A phenylalanine sat on one of the target's helices, just beyond a run of acidic residues and close to a loop carrying more of them. That was the site for our nanobody, on a bacterial protein containing an NAD-dependent DNA ligase adenylation domain.

The target had this sequence: MNELIRQKIRQYLVHSFLYYQLDESIISDQHYDEICFEVLQLMETDADAHLLPYHELVKTSLSDDASGFSIRKYPAEIISSAMHLLYQHNPVKSMSFDTFLSRFGYSLS

The nanobody started out as: QLQLVESGGGLVQAGGSMRLSCAASRNVIDFMAGWHRQAPGKQRELVAKIYGDSTIYADSVKGRFTISRDNTKNTVYLQMNSLKVEDTAVYYCAAARLRSQEYYWGQGTQVTVSS

Backbone model:
């Protein structure tokens, strides 16, 4: 298992969270679909994919030709990464990250 | 708003070959396309998927089946070689755009492999 697979899984979860939980988009629909397919392909071809921390979550969400649409509960680190990425992408310079999070109902913990 | 029509199925002897075609009513270049199959009394299962130049195959068909597409004809193909009786099923073409939750299925084509 290598860093490429871990990075793609994080991208899948981060952008699934943004799209389906927050109705936010920072990449194109086509780019998201490419990520979904690439993660599925890696999980089918890498013998050690089952050793990843989020394996069952990712496998279940993709196994029926689904995207991250069915995922309802995300790991806290994924939510944190997604919110930081959205904040950086959305240039509201007068707003602190803490204030930004509160607009979505999140707080630092 | 996307129609998929499978053709090419029929009866074939074990060890033989057959090619299935799936004609789409419009361009599907940005879709994830694939083939699924359902044998009598079993659940529908994935056979192969294609997106761009990348493919995925079920373990049971790796090395024997090849998915491809011709975007100029809006057609997806499944080349099936070294056919086994266990490959007997109704084969369904599918196309999807995952972000938008758009899923389309054909009506299926019967493939029967005789011993």
């Amino acid at each position: 298992m290598n860093e490429l697979i871990r990075q793609k899984i994080r991208q899948y979860l981060v952008h699934s969270f943004l799209y389906y939980q927050l109705d936010e988009s920072i990449i194109s629909d086509q780019h998201y679909d490419e990520i979904c397919f690439e993660v599925l392909q890696l999980m089918e071809t890498d013998a050690d994919a089952h050793l990843l921390p989020y394996h069952e979550l990712v496998k279940t969400s993709l196994s029926d030709d689904a995207s991250g649409f069915s995922i309802r509960k995300y790991p806290a680190e994924i939510i944190s990464s997604a919110m930081h990425l959205l904040y950086q992408h959305n240039p509201v310079k007068s707003m602190s990250f803490d204030t930004f999070l509160s607009r979505f109902g999140y707080s630092l913990s | 708003q996307l129609q998929l029509v499978e053709s090419g199925g029929g009866l074939v002897q074990a060890g033989g070959s057959m090619r299935l075609s799936c004609a789409a009513s419009r361009n599907v270049i940005d879709f994830m396309a694939g083939w699924h199959r359902q044998a009598p009394g079993k659940q529908r299962e994935l056979v192969a998927k294609i997106y761009g130049d990348s493919t995925i195959y079920a373990d049971s068909v790796k090395g024997r089946f090849t998915i491809s597409r011709d975007n100029t004809k809006n057609t997806v193909y499944l080349q099936m070689n070294s056919l086994k009786v266990e490959d007997t099923a109704v084969y369904y073409c599918a196309a999807a755009r995952l972000r938008s939750q758009e899923y389309y299925w054909g009506q299926g084509t019967q493939v029967t492999v005789s011993s």

Every structure and every effect on binding was modelled by computer, and none was measured. Numbering ran sequentially along each chain, with no antibody scheme applied.

At the outset, the nanobody's CDR1 and CDR2 gathered around target Phe37, while CDR3 stretched from target Tyr19 and Tyr20, past Asp33, to the loop holding Asp65. Each mutant was built on the best design so far, the parent, and compared with it.

We begin with R99L in CDR3. The arginine lay against target Tyr19, Asp29 and Tyr32, formed a salt bridge with Asp29, and hydrogen-bonded through its backbone to Tyr20 and Asp33. Predicted binding was greatly improved, and this mutant became the parent. Leucine gave up the salt bridge but kept the backbone bonds and added packing against target Tyr20. A hydrophobic side chain probably suited this cluster of tyrosines better than a charge, which is costly to take out of water.

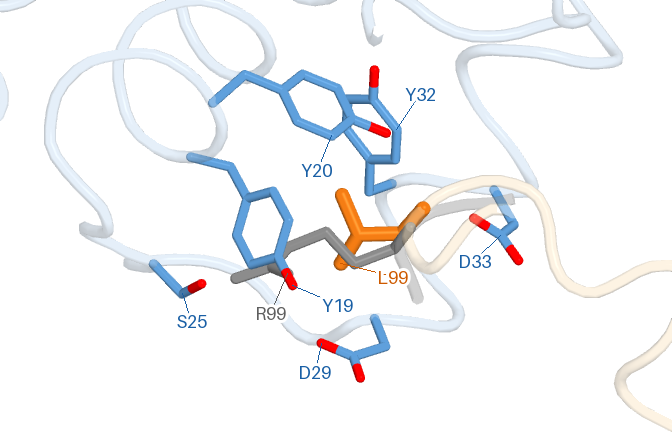
R99L is shown with the old side chain in gray, the new one in orange, and target residues including Tyr19, Tyr20, Asp29 and Tyr32 in blue. Each close-up shows one of several predicted models, with close polar atoms joined by dashes; the text counts only contacts that most of the models share.

The next mutant paired I56M with L99I. In CDR2, Ile56 rested on target Phe37, Leu40 and Gln41, while CDR3's Leu99 sat among the tyrosines. Predicted affinity was lower, so the parent stayed. Met56 traded target Phe37 for Glu44, and Ile99 traded its packing on target Tyr20 for Asp33. Each had slipped off an aromatic ring, and either loss could have been responsible.

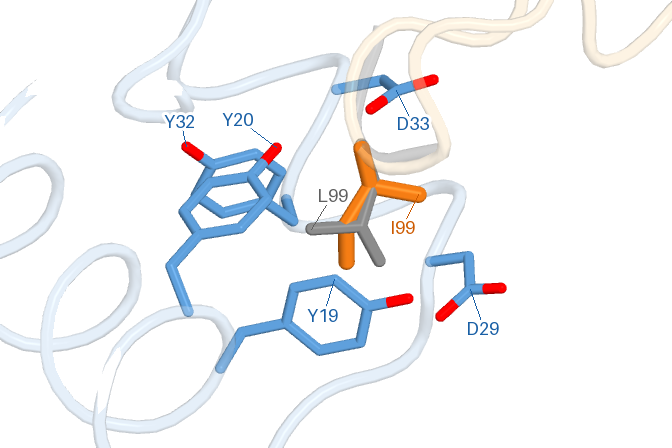
L99I is shown beside target Tyr19, Tyr20, Asp29, Tyr32 and Asp33.

Then came M32Y with Q101N. Met32 in CDR1 touched target Phe37, and Gln101 in CDR3 lay on target Asp65 and Phe69, hydrogen-bonding to the Asp65 backbone and to Ser67. The pair was predicted to destabilize the complex severely, and no reliable binding arrangement emerged. Tyrosine may have been too bulky, or asparagine too short to reach the loop.

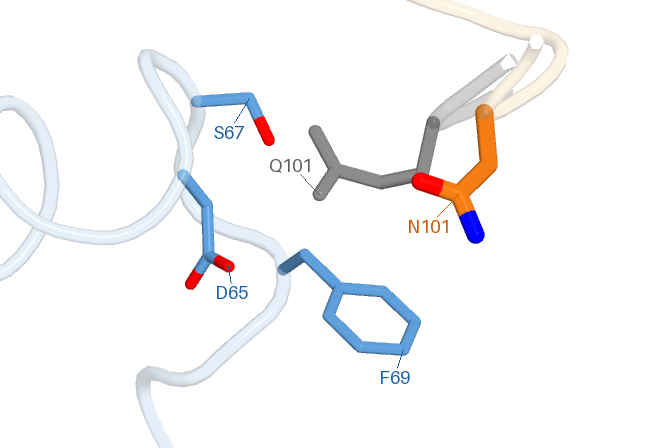
Q101N is laid onto the parent's pose, near target Asp65, Ser67 and Phe69.

Another mutant combined D30E, I56L and R97G. The binder's Asp30 hydrogen-bonded to target Gln30, its Ile56 covered the patch beside target Phe37, and its Arg97 only grazed target Asp33. Predicted binding was sharply reduced. The nanobody could not be placed with confidence, so no contacts explained the result, although glycine might have made CDR3 too flexible.

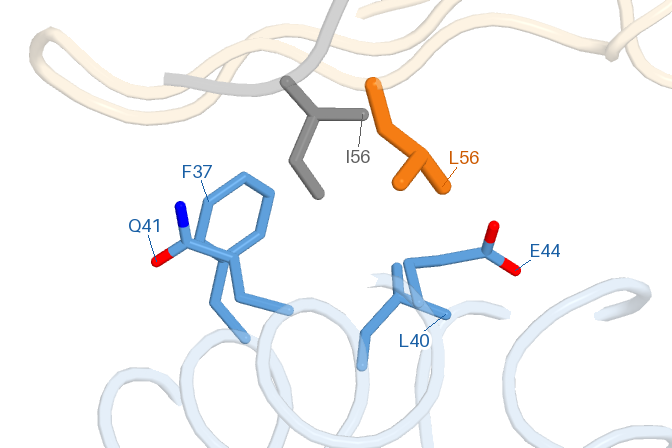
I56L appears with target Phe37, Leu40, Gln41 and Glu44.

M32I and Y51F changed two neighbours of target Phe37. Binder Met32 touched that ring, and Tyr51 in CDR2 lay across target Asp33, Glu34 and Phe37. Predicted affinity was higher, and both swaps were carried forward. The new side chains kept the same partners. Elsewhere, binder Lys49 gained a salt bridge to target Asp65, while binder Gln101 lost its hold there. Shedding the tyrosine hydroxyl may have let the interface settle differently, but neither swap was tested alone.

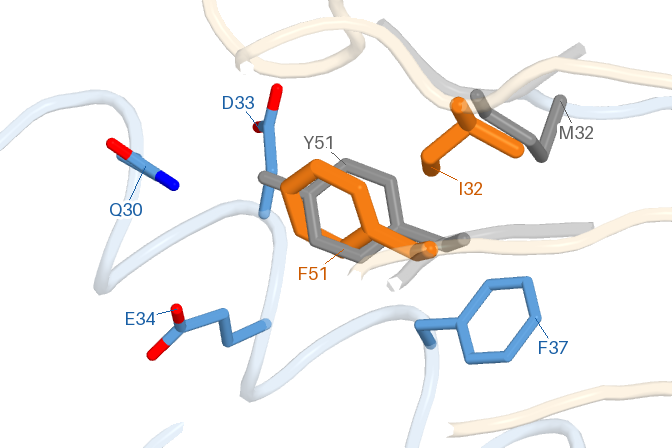
Y51F and M32I are shown with target Gln30, Asp33, Glu34 and Phe37.

On that parent came F51L, R97H and Y103L. The phenylalanine covered target Asp33, Glu34 and Phe37, the arginine brushed Asp33, and the CDR3 tyrosine leaned on target Asp65 and hydrogen-bonded to its backbone. Predicted affinity was far lower, and the mutant was set aside. With no dependable model of the complex, the damage could not be traced to any one swap.

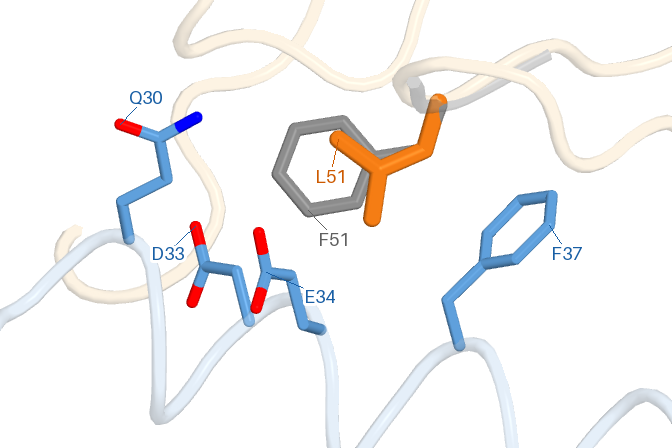
F51L is overlaid on the parent's pose, beside target Asp33, Glu34 and Phe37.

I32L with I56M exchanged hydrophobic side chains for others of similar size. Both isoleucines touched target Phe37, and Ile56 also met target Leu40 and Gln41. Predicted binding was essentially unchanged, and the parent was kept. Both replacements stayed on the ring, with the methionine also reaching target Glu44. These positions seemed to allow some variety as long as that packing survived.

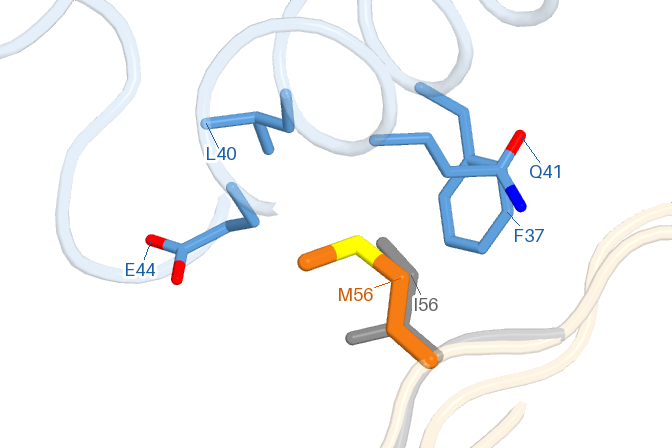
I56M is drawn against target Phe37, Leu40, Gln41 and Glu44.

The next swaps were I32M, F51L and Y103H. Binder Ile32 and Phe51 shared target Phe37, with Phe51 also covering target Asp33 and Glu34, and binder Tyr103 held target Asp65 by packing and a hydrogen bond. Together they were predicted to stabilize the complex, and this became the parent. Met32 reached target Asp65 as well as Phe37, and Leu51 kept its predecessor's partners. His103 still packed on Asp65, but the hydrogen bond to that backbone now came from binder Gln101. Perhaps the smaller ring fitted more comfortably against the loop.

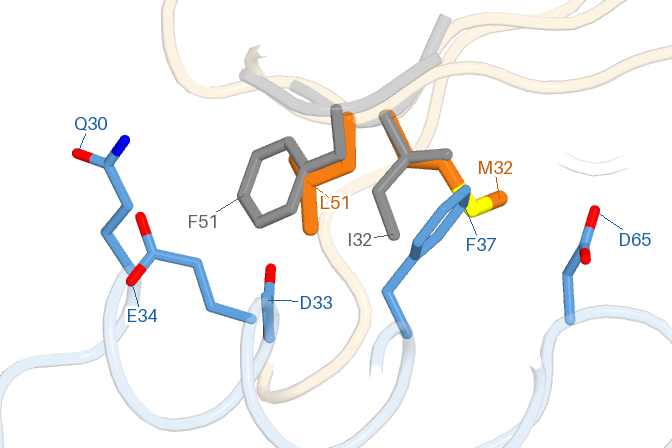
F51L and I32M are shown among target Asp33, Glu34, Phe37 and Asp65.

M32I and L51F then reversed two of those swaps, replacing the methionine on target Phe37 and Asp65 and the leucine on target Asp33, Glu34 and Phe37. Predicted affinity stayed about level, so the parent remained. Both positions kept their helix contacts, although binder residues 32 and 103 no longer touched Asp65. This mutant differed from the previous parent only by Y103H, which pointed to the histidine as the likely source of the preceding gain.

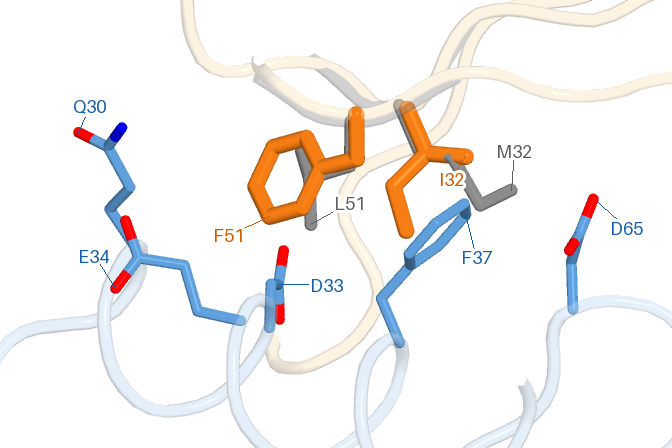
L51F and M32I appear beside target Asp33, Glu34, Phe37 and Asp65.

M32Y was next paired with Q101M. Binder Met32 spanned target Phe37 and Asp65, while binder Gln101 bonded to the Asp65 backbone and touched target Ala66 and Phe69. The result was a large reduction in predicted binding. Tyr32 hydrogen-bonded to the backbone of target Asp33 and Phe37 but left Asp65, and Met101 retained only Phe69. Both swaps cost contacts with the target loop, which the new bonds apparently could not offset.

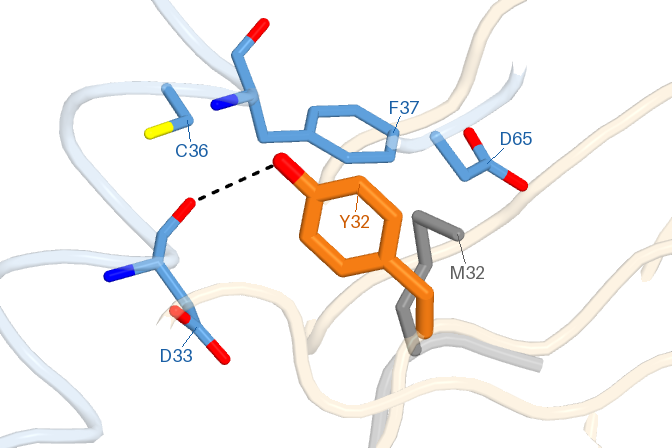
M32Y is shown with target Asp33, Cys36, Phe37 and Asp65.

D30S and Y57F lay at the rim, where the aspartate hardly reached target Gln30 and the CDR2 tyrosine had no lasting partner. Predicted binding was much the same, and neither swap was kept. Ser30 skimmed target Gln30 and Phe57 skimmed target Glu44, presumably too lightly to matter.

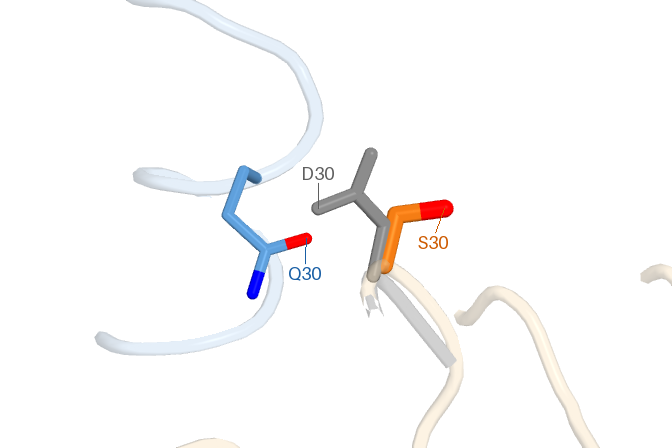
D30S is drawn next to target Gln30.

The following mutant carried D30T and L99R. The aspartate was only in glancing contact with target Gln30, whereas the leucine nestled against target Tyr19, Tyr20, Asp29 and Tyr32. Predicted affinity fell steeply. Thr30 settled on target Gln30, and Arg99 regained the salt bridge to target Asp29 but stopped packing on Tyr20. The bridge from binder Lys49 to target Asp65 also disappeared. Given what R99L had done alone, arginine was the probable cause.

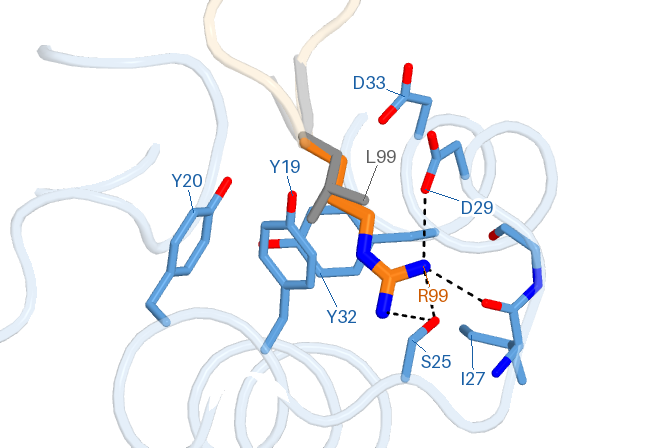
L99R is shown amid target Tyr19, Tyr20, Asp29, Tyr32 and Asp33.

M32W and R97K replaced the methionine between target Phe37 and Asp65 and the arginine at the edge of target Asp33. This combination was predicted to destabilize the complex greatly, leaving no trustworthy placement. As with tyrosine, a large ring at binder position 32 may have been too much for the space, though each such ring had arrived with another swap.

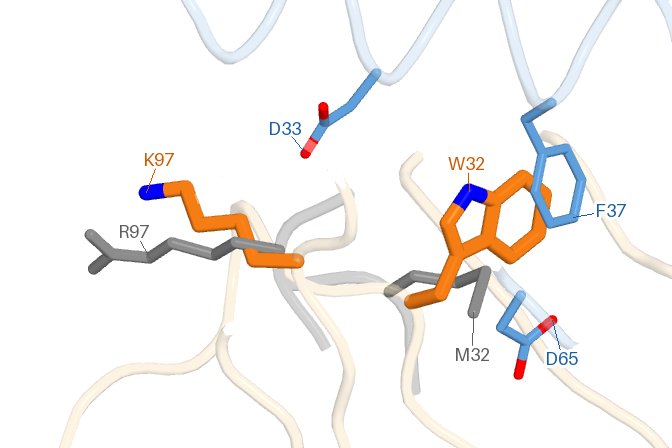
M32W and R97K are laid onto the parent's pose, with target Asp33, Phe37 and Asp65.

I56M then came with Y57E. The isoleucine sat on target Phe37, Leu40 and Gln41, and the tyrosine made no consistent contact. Predicted binding was reduced. Glu57 found no steady partner either, while Met56 left target Phe37 and reached Glu44. Both mutants in which Met56 lost that ring fared worse, and the one in which it stayed held level. That suggested the contact mattered, although extra negative charge near an acidic target might also have hurt.

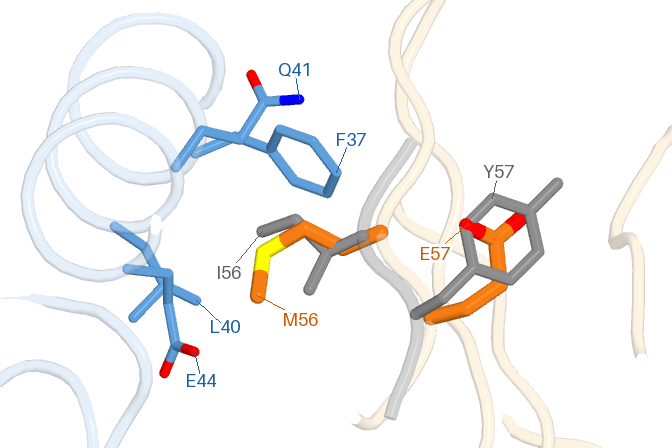
I56M and Y57E appear with target Phe37, Leu40, Gln41 and Glu44.

I50L was a single swap in CDR2, at a residue that scarcely met target Phe37. Predicted affinity was much lower, and the model could not settle on a bound arrangement. So faint a contact did not explain this. The isoleucine's branching may have helped position its binder neighbours, Lys49 and Leu51.

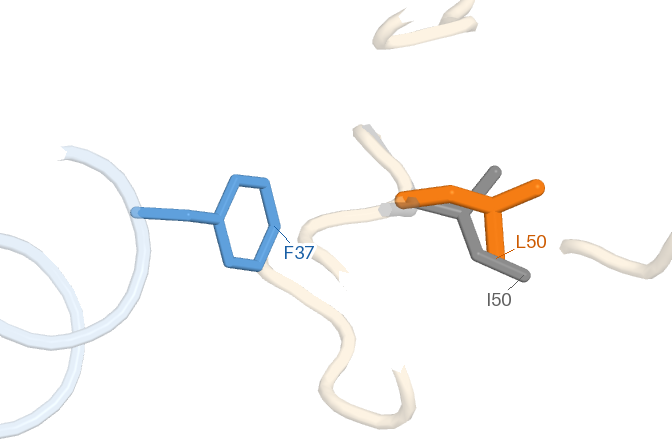
I50L is superimposed on the parent's pose, near target Phe37.

Y57W, R97E and L99Y were made together. The tyrosine had no regular partner, the arginine just reached target Asp33, and the leucine occupied the target's tyrosine cluster. Predicted binding was heavily reduced, with no credible complex to inspect. Tyr99 might have crowded the cluster, or Glu97 might have been repelled by target Asp33.

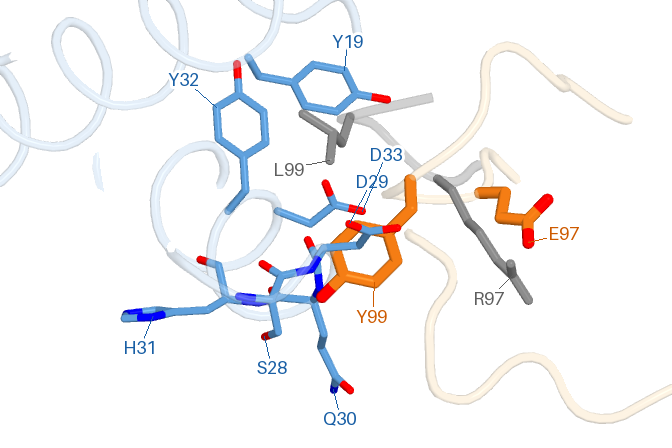
L99Y and R97E are placed on the parent's pose, beside target Tyr19, Asp29, Tyr32 and Asp33.

L98Y altered a CDR3 leucine that packed between target Asp33 and Asp65 and hydrogen-bonded through its backbone to target Asp33 and Ser67. The swap was predicted to destabilize the complex strongly. No new contacts could be assigned with confidence, but a tyrosine plausibly fitted poorly between helix and loop.

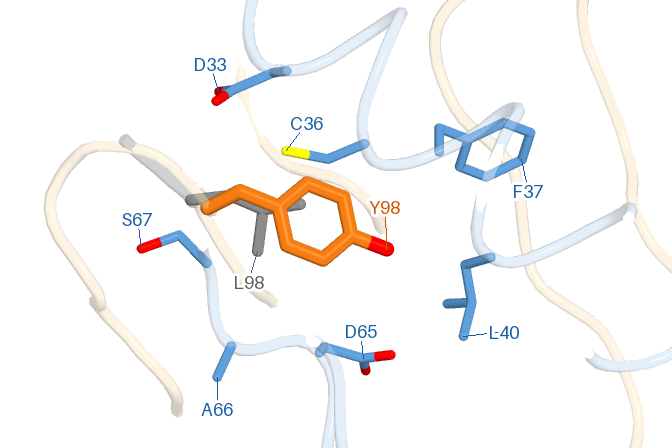
L98Y is shown with target Asp33, Cys36, Phe37, Asp65 and Ser67.

L98N put a small polar side chain in place of that same leucine between target Asp33 and Asp65. Predicted affinity was far lower, and the binding geometry was again uncertain. Excess bulk could not explain both swaps, so the position seemed to need leucine's shape and hydrophobicity together, despite its acidic neighbours.

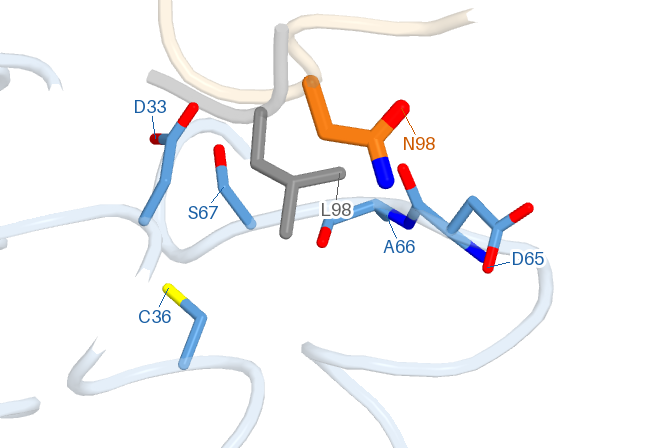
L98N is laid onto the parent's pose, near target Asp33, Cys36, Asp65 and Ser67.

The best design overall was therefore the one produced by I32M, F51L and Y103H. Its net differences from the start were Y51L, R99L and Y103H. Its interface was modelled with confidence, and its predicted binding was greatly improved over the starting nanobody's.

Its sequence was: QLQLVESGGGLVQAGGSMRLSCAASRNVIDFMAGWHRQAPGKQRELVAKILGDSTIYADSVKGRFTISRDNTKNTVYLQMNSLKVEDTAVYYCAAARLLSQEHYWGQGTQVTVSS

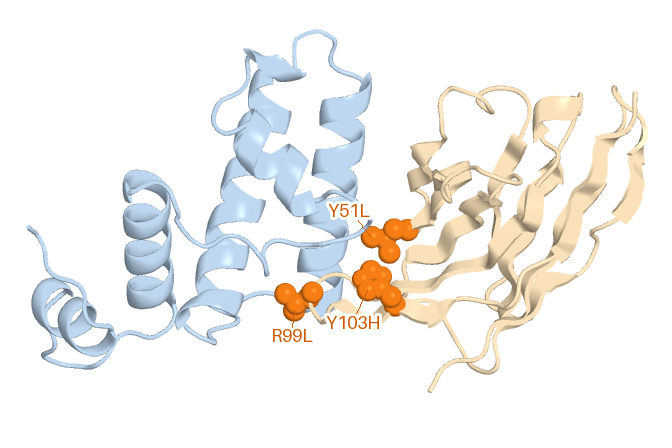
The whole final complex is shown with the target in pale blue, the binder in pale orange, and side chains that differ from the start as orange spheres.

So what did this target want from a binder? Most clearly, the predictions favored two leucines in CDR3: Leu99 against target Tyr19, Tyr20 and Tyr32, and Leu98 between target Asp33 and Asp65, both anchored by backbone hydrogen bonds. Around target Phe37 they favored nonpolar side chains, with methionine, isoleucine or leucine at binder position 32, leucine or phenylalanine at 51, and isoleucine at 56. At target Asp65 they favored a polar set from the binder, with Lys49 supplying a salt bridge, Gln101 a hydrogen bond and His103 a compact ring.

The predictions argued against arginine at binder position 99, even with its salt bridge, against tyrosine or asparagine at 98, and against leucine in place of Ile50. Large aromatics at 32 and replacements of Arg97 or Gln101 also looked risky, though these were seen only alongside other swaps. Positions 30 and 57 at the binder's rim tolerated serine and phenylalanine, with no predicted gain.